# Antibody Fv variants against a DUF4325 domain-containing protein

Target, a DUF4325 domain-containing protein: MVLVQISNHVGRCYSNEDGKIIKDILKSHLDKGHNITVSFKDIDGVTSSFVNTAFIELLNEYEFDFIKKSIRFVNSTKQINDMIKDRFLFEVNRRKNLIIA

Starting heavy chain (HC) and light chain (LC), each numbered sequentially: VH: QVQLVQSGAEVKKPGASVKVSCKASGYTFTYGDMHWVRQAPGQGLEWMGYISPDRGSTKYNEKFKGKATMTSDTSASTAYMELSSLRSDDTAVYYCARGELFDWYFDYWGQGTTVTVSS VL: DIVMTQSPSTLSASVGDRVTITCKASQSIIVLLAWYQQKPGKAPKLLISDAKTLQSGVPSRFSGSGSGTEFTLTISSLQPDDFATYFCQQYYDNVTTFGQGTKLEIK

The predicted pose of the binder on its target:
């Protein structure tokens, strides 16, 4: 289990660029088969741009069931956790519908 | 108000099968995973596995592979668990429980289904 | 599998007492631990997630603490409704496991 404290890597969770830094760290661990605990300690909020790039874009390379088994979140808020959950579920359903079409 | 309503108690003979249902309401059924937890008489809780209703994908506790089969019917908002080749030590209360997507604690539980296996 | 060991197995106490139930993990689980209350014939009820986050509708006399391998559930002033069995649960790895339970009985 590897701890990724977001505040050690980015100053804010606002931009796609902030999100890409976190995504690349997560990807390196996922490729090694590591389980990851993501900490929002000292983070006061996140944007949808950050969440989409840091987490949702992992769906481009990994199955959702693998992501769910590999990542845990700590030191977060209900608001942040709900945003991450809702974005994942929306995107998973959107991709499923595009394949069917 | 999230609610999980399970099917009624079952009495079975050794070698039979049983299928327990868990009907969900008060939330979007595909937004959470449905876990199954066993409690033998006078014993603690054992996690059996889950089904993700969105894709039908499953993960089983190794102890219950080959014993339990988890399925779901998204149109009926219902999860199922089938136990095969029943033995007397399968006698237990079986709970369905809603889990969070990333952290697998269980915020809502069904009322439990008692399965009794006796000859 | 991560083994969760609760102590004590049975605890006798009186209304108004402060009680502490301990849960020990066989390896560090950081803070990925939940506490449940179960009354006879009923499903478990979630009390606390992530070691210390009190669930909505749970009385404030319940609190959780700990990190790593040792965790506690504290009830600051027991009420008649609190006599039940309590379970801890780890969700750190892909095989979630429960402690064996602590039965809290009236003295």
């Amino acid at each position: 289990m590897v701890l990724v404290q977001i505040s050690n890597h980015v100053g804010r969770c606002y931009s796609n660029e902030d999100g890409k830094i976190i995504k690349d760290i997560l990807k390196s661990h996922l490729d090694k088969g590591h389980n990851i605990t993501v900490s929002f300690k000292d983070i006061d909020g996140v944007t949808s741009s950050f969440v989409n790039t840091a987490f949702i874009e992992l769906l481009n390379e990994y199955e959702f069931d693998f992501i769910k088994k590999s990542i845990r979140f700590v030191n977060s808020t209900k608001q942040i956790n709900d945003m991450i959950k809702d974005r994942f579920l929306f995107e998973v359903n959107r991709r499923k519908n595009l394949i069917i079409a | 108000q999230v609610q999980l309503v399970q099917s009624g108690a079952e009495v079975k003979k050794p070698g039979a099968s049983v299928k327990v249902s868990c009907k969900a309401s008060g939330y979007t059924f595909t937004y959470g995973d449905m876990h199954w937890v066993r409690q033998a008489p006078g014993q603690g809780l054992e996690w059996m596995g889950y089904i993700s209703p969105d894709r039908g994908s499953t993960k089983y506790n190794e102890k219950f592979k080959g014993k339990a089969t988890m399925t779901s019917d998204t149109s009926a908002s219902t999860a199922y668990m089938e136990l095969s080749s029943l033995r007397s030590d399968d006698t237990a209360v079986y709970y369905c429980a809603r889990g969070e997507l990333f952290d697998w604690y269980f915020d809502y539980w069904g009322q439990g289904t008692t399965v009794t296996v006796s000859s | 599998d991560i083994v969760m060991t609760q102590s004590p197995s049975t605890l006798s106490a009186s209304v108004g007492d402060r009680v502490t139930i301990t849960c020990k993990a066989s390896q560090s689980i950081i803070v990925l631990l939940a506490w449940y209350q179960q009354k006879p014939g009923k499903a478990p009820k979630l009390l606390i997630s992530d070691a210390k986050t009190l669930q909505s509708g749970v009385p404030s006399r319940f609190s959780g603490s700990g990190s790593g391998t040792e965790f506690t559930l504290t009830i600051s002033s027991l009420q008649p409704d609190d006599f039940a069995t309590y379970f801890c649960q780890q969700y750190y790895d892909n095989v979630t496991t429960f402690g064996q339970g602590t039965k809290l009985e009236i003295k």

All structures are computed, and each effect comes from comparing predicted interfaces rather than from measurement.

## Trial 1: HC D54A/LC Q55E

The HC D54A/LC Q55E variant shows poorer predicted binding than its parent, the starting design. In the parent, HC Asp54 makes a backbone hydrogen bond to target Lys96, while LC Gln55 has no consistent contact. The variant cannot be placed reliably on the target, so neither change can be singled out. Both are dropped.

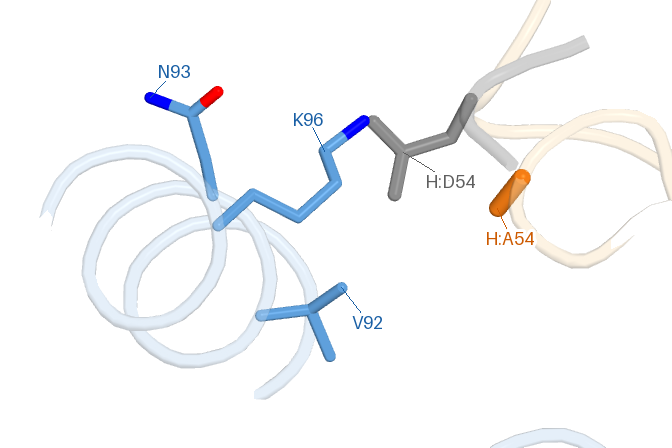
HC D54A near target Val92, Asn93 and Lys96, with the old side chain gray, the new one orange and target residues blue. Throughout, dashed lines are the polar contacts of just the one model drawn; only those that persist from model to model count as bonds in the text.

## Trial 2: LC D50L

LC D50L, in CDR-L2, is predicted to disfavor binding and is set aside. The aspartate only grazes target Phe73, and the leucine variant has no dependable binding geometry, so the contacts leave the loss unexplained.

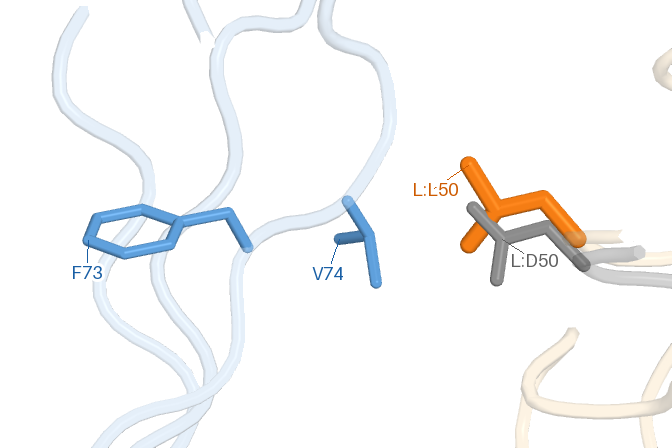
LC D50L beside target Phe73 and Val74.

## Trial 3: HC G32Y/R55L

Predicted binding after HC G32Y/R55L is greatly improved, and this variant becomes the parent. HC Arg55 only brushes target Phe64, Asp65 and Val92, whereas leucine packs against Phe64 and Asp65, plausibly a better match for the aromatic ring. HC Tyr32 lightly touches target Lys85, where glycine has no steady contact. HC Tyr31 also gains packing and a backbone hydrogen bond with that lysine, and HC Lys59 meets target Lys69. The two changes share the credit.

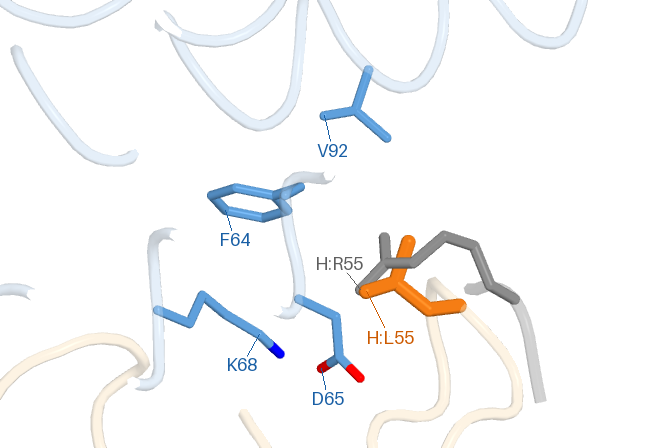
HC R55L with target Phe64, Asp65, Lys68 and Val92.

## Trial 4: HC D103E

Placed in the new parent, HC D103E appears unfavorable to modelled binding and is not kept. Aspartate hydrogen bonds to the backbone of target Phe73, but glutamate merely skims target Asn81, suggesting that the extra methylene spoils the fit. HC Tyr31 also loses its hold on target Lys85, and HC Leu55 its packing against target Phe64.

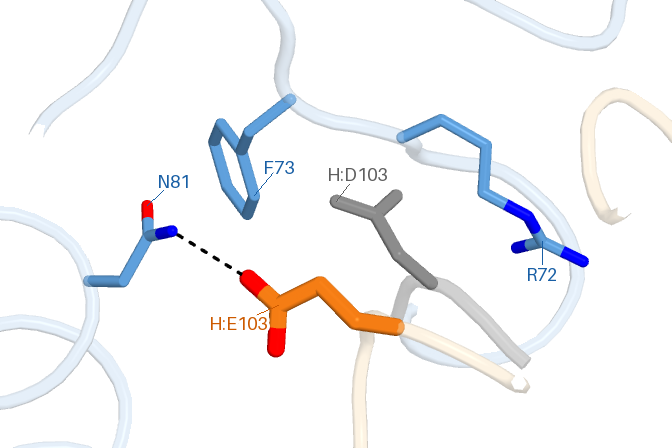
HC D103E with target Arg72, Phe73 and Asn81.

## Trial 5: HC Y32E/F102M

Against the parent, HC Y32E/F102M is predicted to bind far more weakly and is discarded. HC Phe102 sits among target Phe64, Lys68, Phe73 and Phe88, with a backbone hydrogen bond to Arg72. Methionine loses that bond and the Phe64 contact, while HC Glu32 finds no steady partner.

Target Lys85 gains bonds to HC Leu101 and Asp103 but loses HC Tyr31, and the backbone bond between HC Asp54 and target Lys96 disappears. A ring probably suits this aromatic cluster better, although neither change is tested alone.

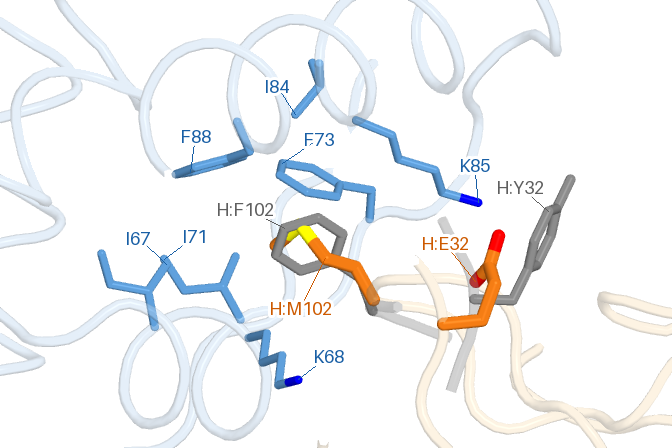
HC Y32E/F102M with target residues including Lys68, Phe73, Lys85 and Phe88.

## Trial 6: HC D54S/D103L

The HC D54S/D103L variant shows poorer computed binding, so the parent stays. HC Ser54 keeps the backbone hydrogen bond to target Lys96 but lacks aspartate's salt bridge. The HC Leu103 side chain cannot hydrogen bond and only grazes target Phe73 and Asn81. HC Tyr31 releases target Lys85, and HC Phe102 loses its bond to target Arg72. New hydrogen bonds from LC Asn94 to target Lys69 and Arg72 apparently do not compensate.

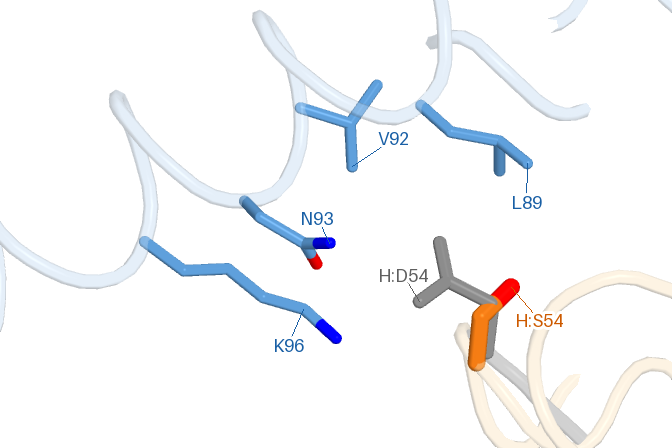
HC D54S near target Leu89, Val92, Asn93 and Lys96.

## Trial 7: HC D54L

HC D54L, in CDR-H2, favors predicted binding and is carried forward. Leucine gives up the salt bridge with target Lys96, retains the backbone hydrogen bond and adds packing against target Val92. HC Tyr50 gains a hydrogen bond to target Asp65, although HC Tyr31 no longer packs against target Lys85. Nonpolar contact with this helix seems worth more than the charge pair.

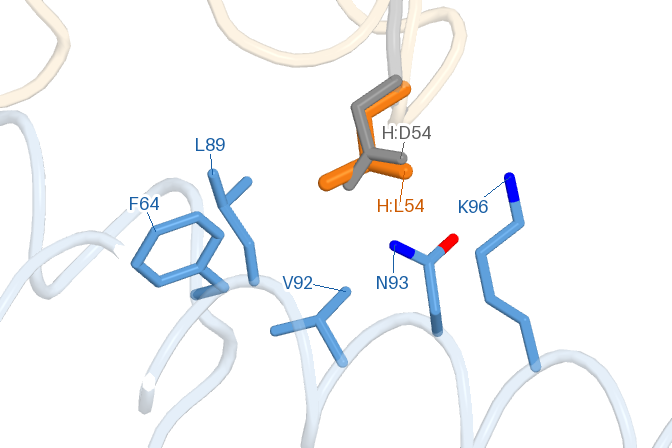
HC D54L with target Phe64, Leu89, Val92, Asn93 and Lys96.

## Trial 8: HC D33I

Modelled binding after HC D33I is sharply reduced, and aspartate stays. Its salt bridge with target Lys68 gives way to a glancing contact, probably leaving the lysine's charge poorly compensated within the interface. Contacts from HC Tyr31, Tyr50 and Lys59 to target Lys85, Asp65 and Lys69, respectively, also vanish.

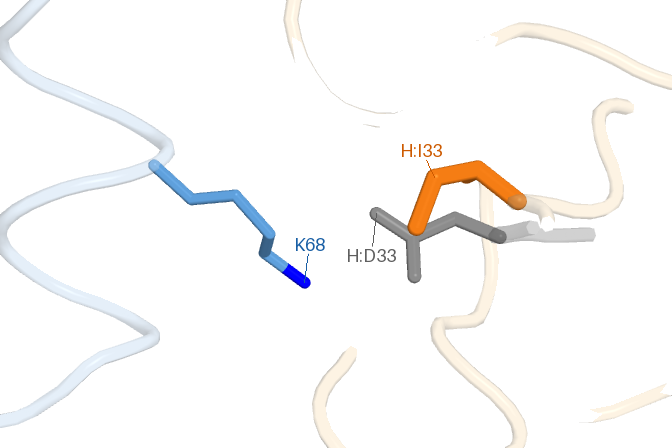
HC D33I beside target Lys68.

## Trial 9: HC S57N

HC S57N seems inconsequential for predicted binding, and the parent keeps serine. A hydrogen bond to target Asp65 is replaced by packing against the same residue, apparently an even exchange between small polar side chains.

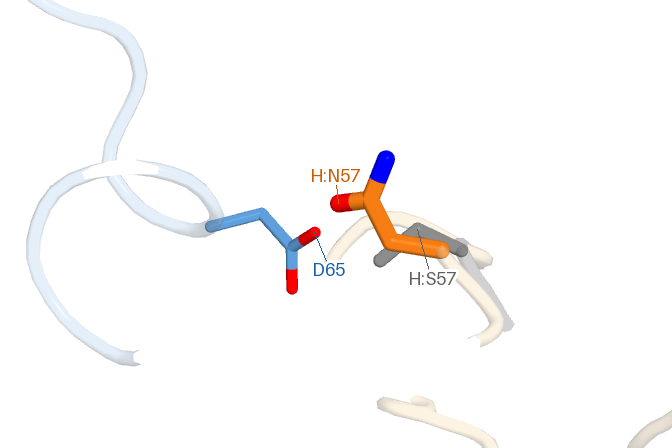
HC S57N beside target Asp65.

## Trial 10: HC D103N

Compared with the parent, HC D103N is predicted to bind more tightly, and it becomes the new parent. Both side chains hydrogen bond to the backbone of target Phe73, so the contacts do not explain the gain. One possibility is that a neutral amide preserves aspartate's reach while costing less to remove from water.

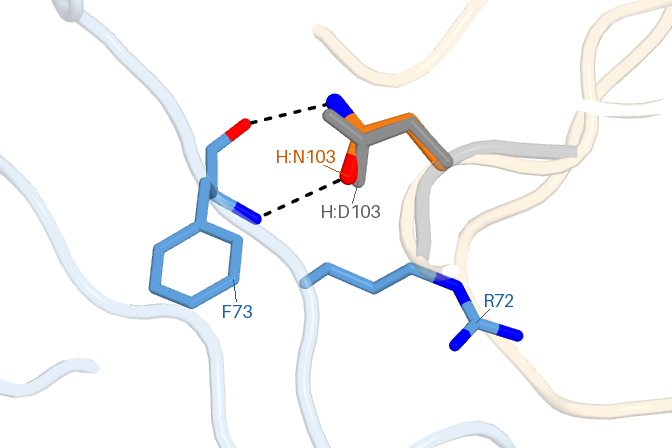
HC D103N with target Arg72 and Phe73.

## Trial 11: LC L32Y

The LC L32Y variant shows much poorer predicted binding and is dropped. Leucine rests against target Arg72 and Val74. Tyrosine keeps Arg72, adds target Phe73 and hydrogen bonds to target Thr37, but loses Val74. These strand residues may favor a compact aliphatic group over a bulky ring, even one offering new contacts.

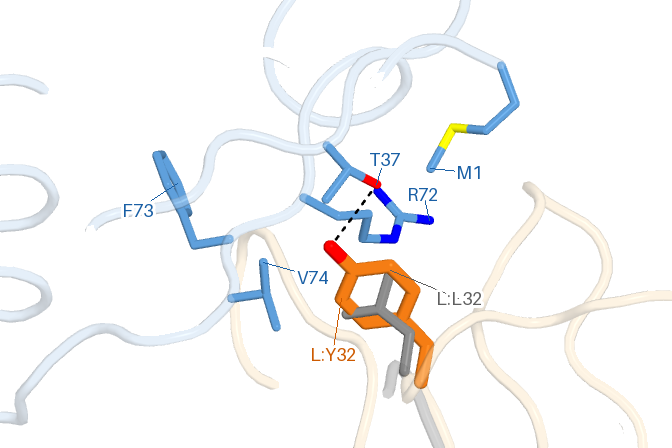
LC L32Y among target Met1, Thr37, Arg72, Phe73 and Val74.

## Trial 12: LC D93N

LC D93N, in CDR-L3, has a neutral influence on computed binding and is not adopted. The backbone hydrogen bond to target Arg72 persists, suggesting that the charge matters little. Added packing of HC Ser57 with target Asp65, and of LC Ile30 with target Val74, brings no clear benefit.

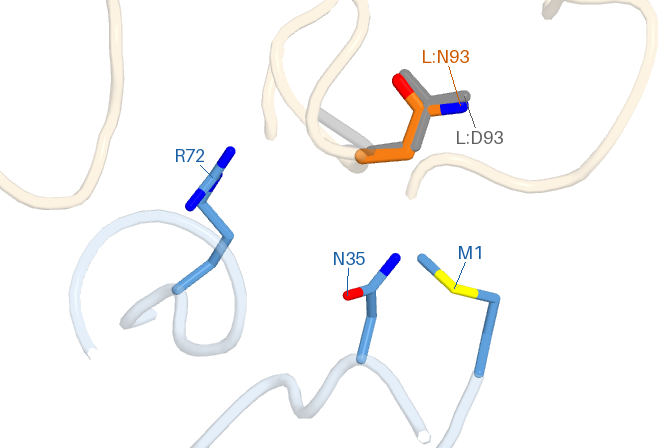
LC D93N near target Met1, Asn35 and Arg72.

## Trial 13: HC E100V

Binding after HC E100V is predicted to fall, so glutamate stays. It forms a salt bridge with target Lys85, whereas the short, uncharged valine makes no lasting contact, which likely explains the decline. HC Phe102 picks up target Ile67, but HC Tyr31, Tyr50 and Leu101 lose contacts with target Lys85, Asp65 and Phe64, respectively.

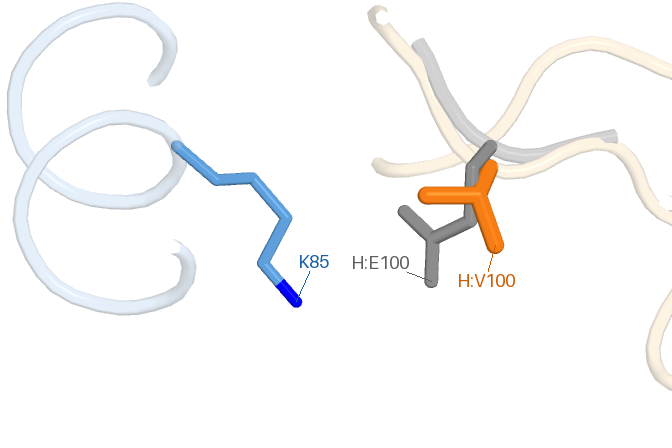
HC E100V beside target Lys85.

## Trial 14: HC Y32F/N103D

Placed in the parent, HC Y32F/N103D appears unfavorable to modelled binding and is not kept. In this parent HC Tyr32 hydrogen bonds to target Lys85, which phenylalanine, lacking the hydroxyl, only brushes. HC Asp103 retains the bond to the target Phe73 backbone but reverses the favorable change of trial 10. That reversal could account for the loss, leaving the hydroxyl's contribution uncertain.

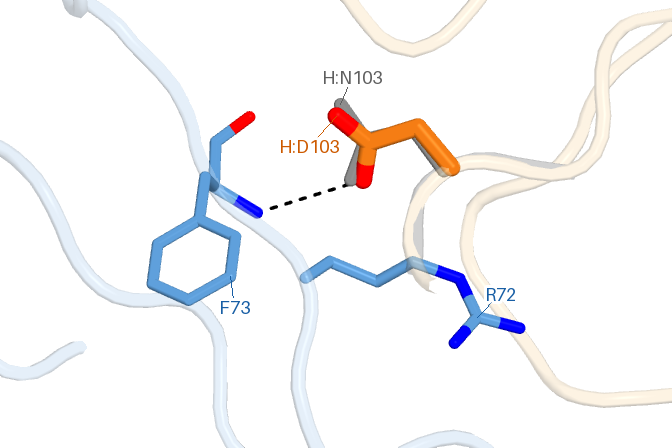
HC N103D with target Arg72 and Phe73.

## Trial 15: LC Y91F

The LC Y91F variant and the parent are predicted to bind about equally, and tyrosine stays. Both make the backbone hydrogen bond to target Arg72, so the hydroxyl seems dispensable. An added hydrogen bond from HC Ser52 to target Lys68 makes no evident difference.

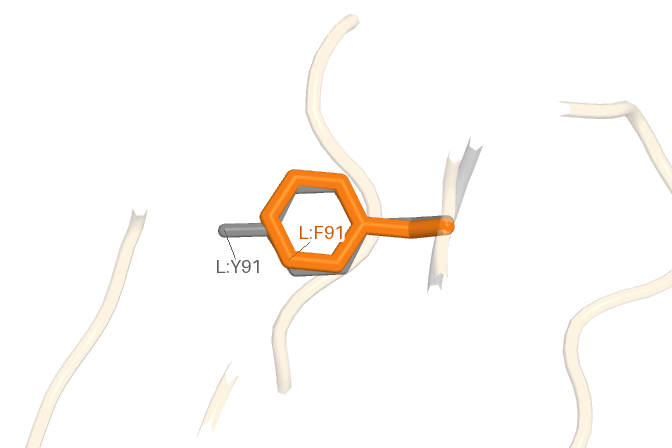
LC Y91F, with no target residue near enough to be drawn.

## The resulting design: HC G32Y/D54L/R55L/D103N

The best design overall comes from trial 10 and is predicted to bind far better than the start, with a confidently modelled interface.

Its sequence: VH: QVQLVQSGAEVKKPGASVKVSCKASGYTFTYYDMHWVRQAPGQGLEWMGYISPLLGSTKYNEKFKGKATMTSDTSASTAYMELSSLRSDDTAVYYCARGELFNWYFDYWGQGTTVTVSS VL: DIVMTQSPSTLSASVGDRVTITCKASQSIIVLLAWYQQKPGKAPKLLISDAKTLQSGVPSRFSGSGSGTEFTLTISSLQPDDFATYFCQQYYDNVTTFGQGTKLEIK

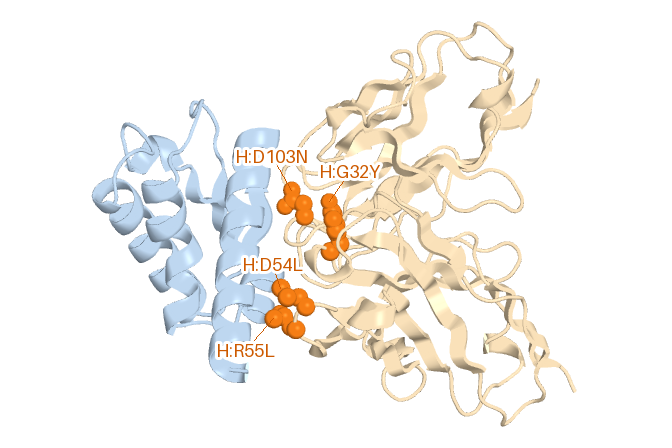
The whole final complex, with the target pale blue, the binder pale orange and side chains that differ from the start as orange spheres.

## What this target wants from a binder

The predictions favor a nonpolar center with specific charge pairs around it. HC Leu101 and Phe102 together cover target Phe64, Phe73, Phe88 and Leu89, while acidic HC Asp33 and Glu100 pair with target Lys68 and Lys85. Leucine is favored at HC 54, against target Val92, and HC Tyr32 and Leu55 are favored as a pair. At HC 103, short, neutral asparagine is the best partner tried for the target Phe73 backbone. At LC 32, leucine suits target Arg72 and Val74.

The predictions argue against replacing either of those acids with a branched nonpolar residue, especially HC Asp33, and against glutamate at HC 103, tyrosine at LC 32 or leucine at LC 50. Keeping HC Phe102 looks prudent, though the evidence comes from a double change. HC 57, LC 91 and LC 93 each accept the conservative change tried, with little effect on predicted binding.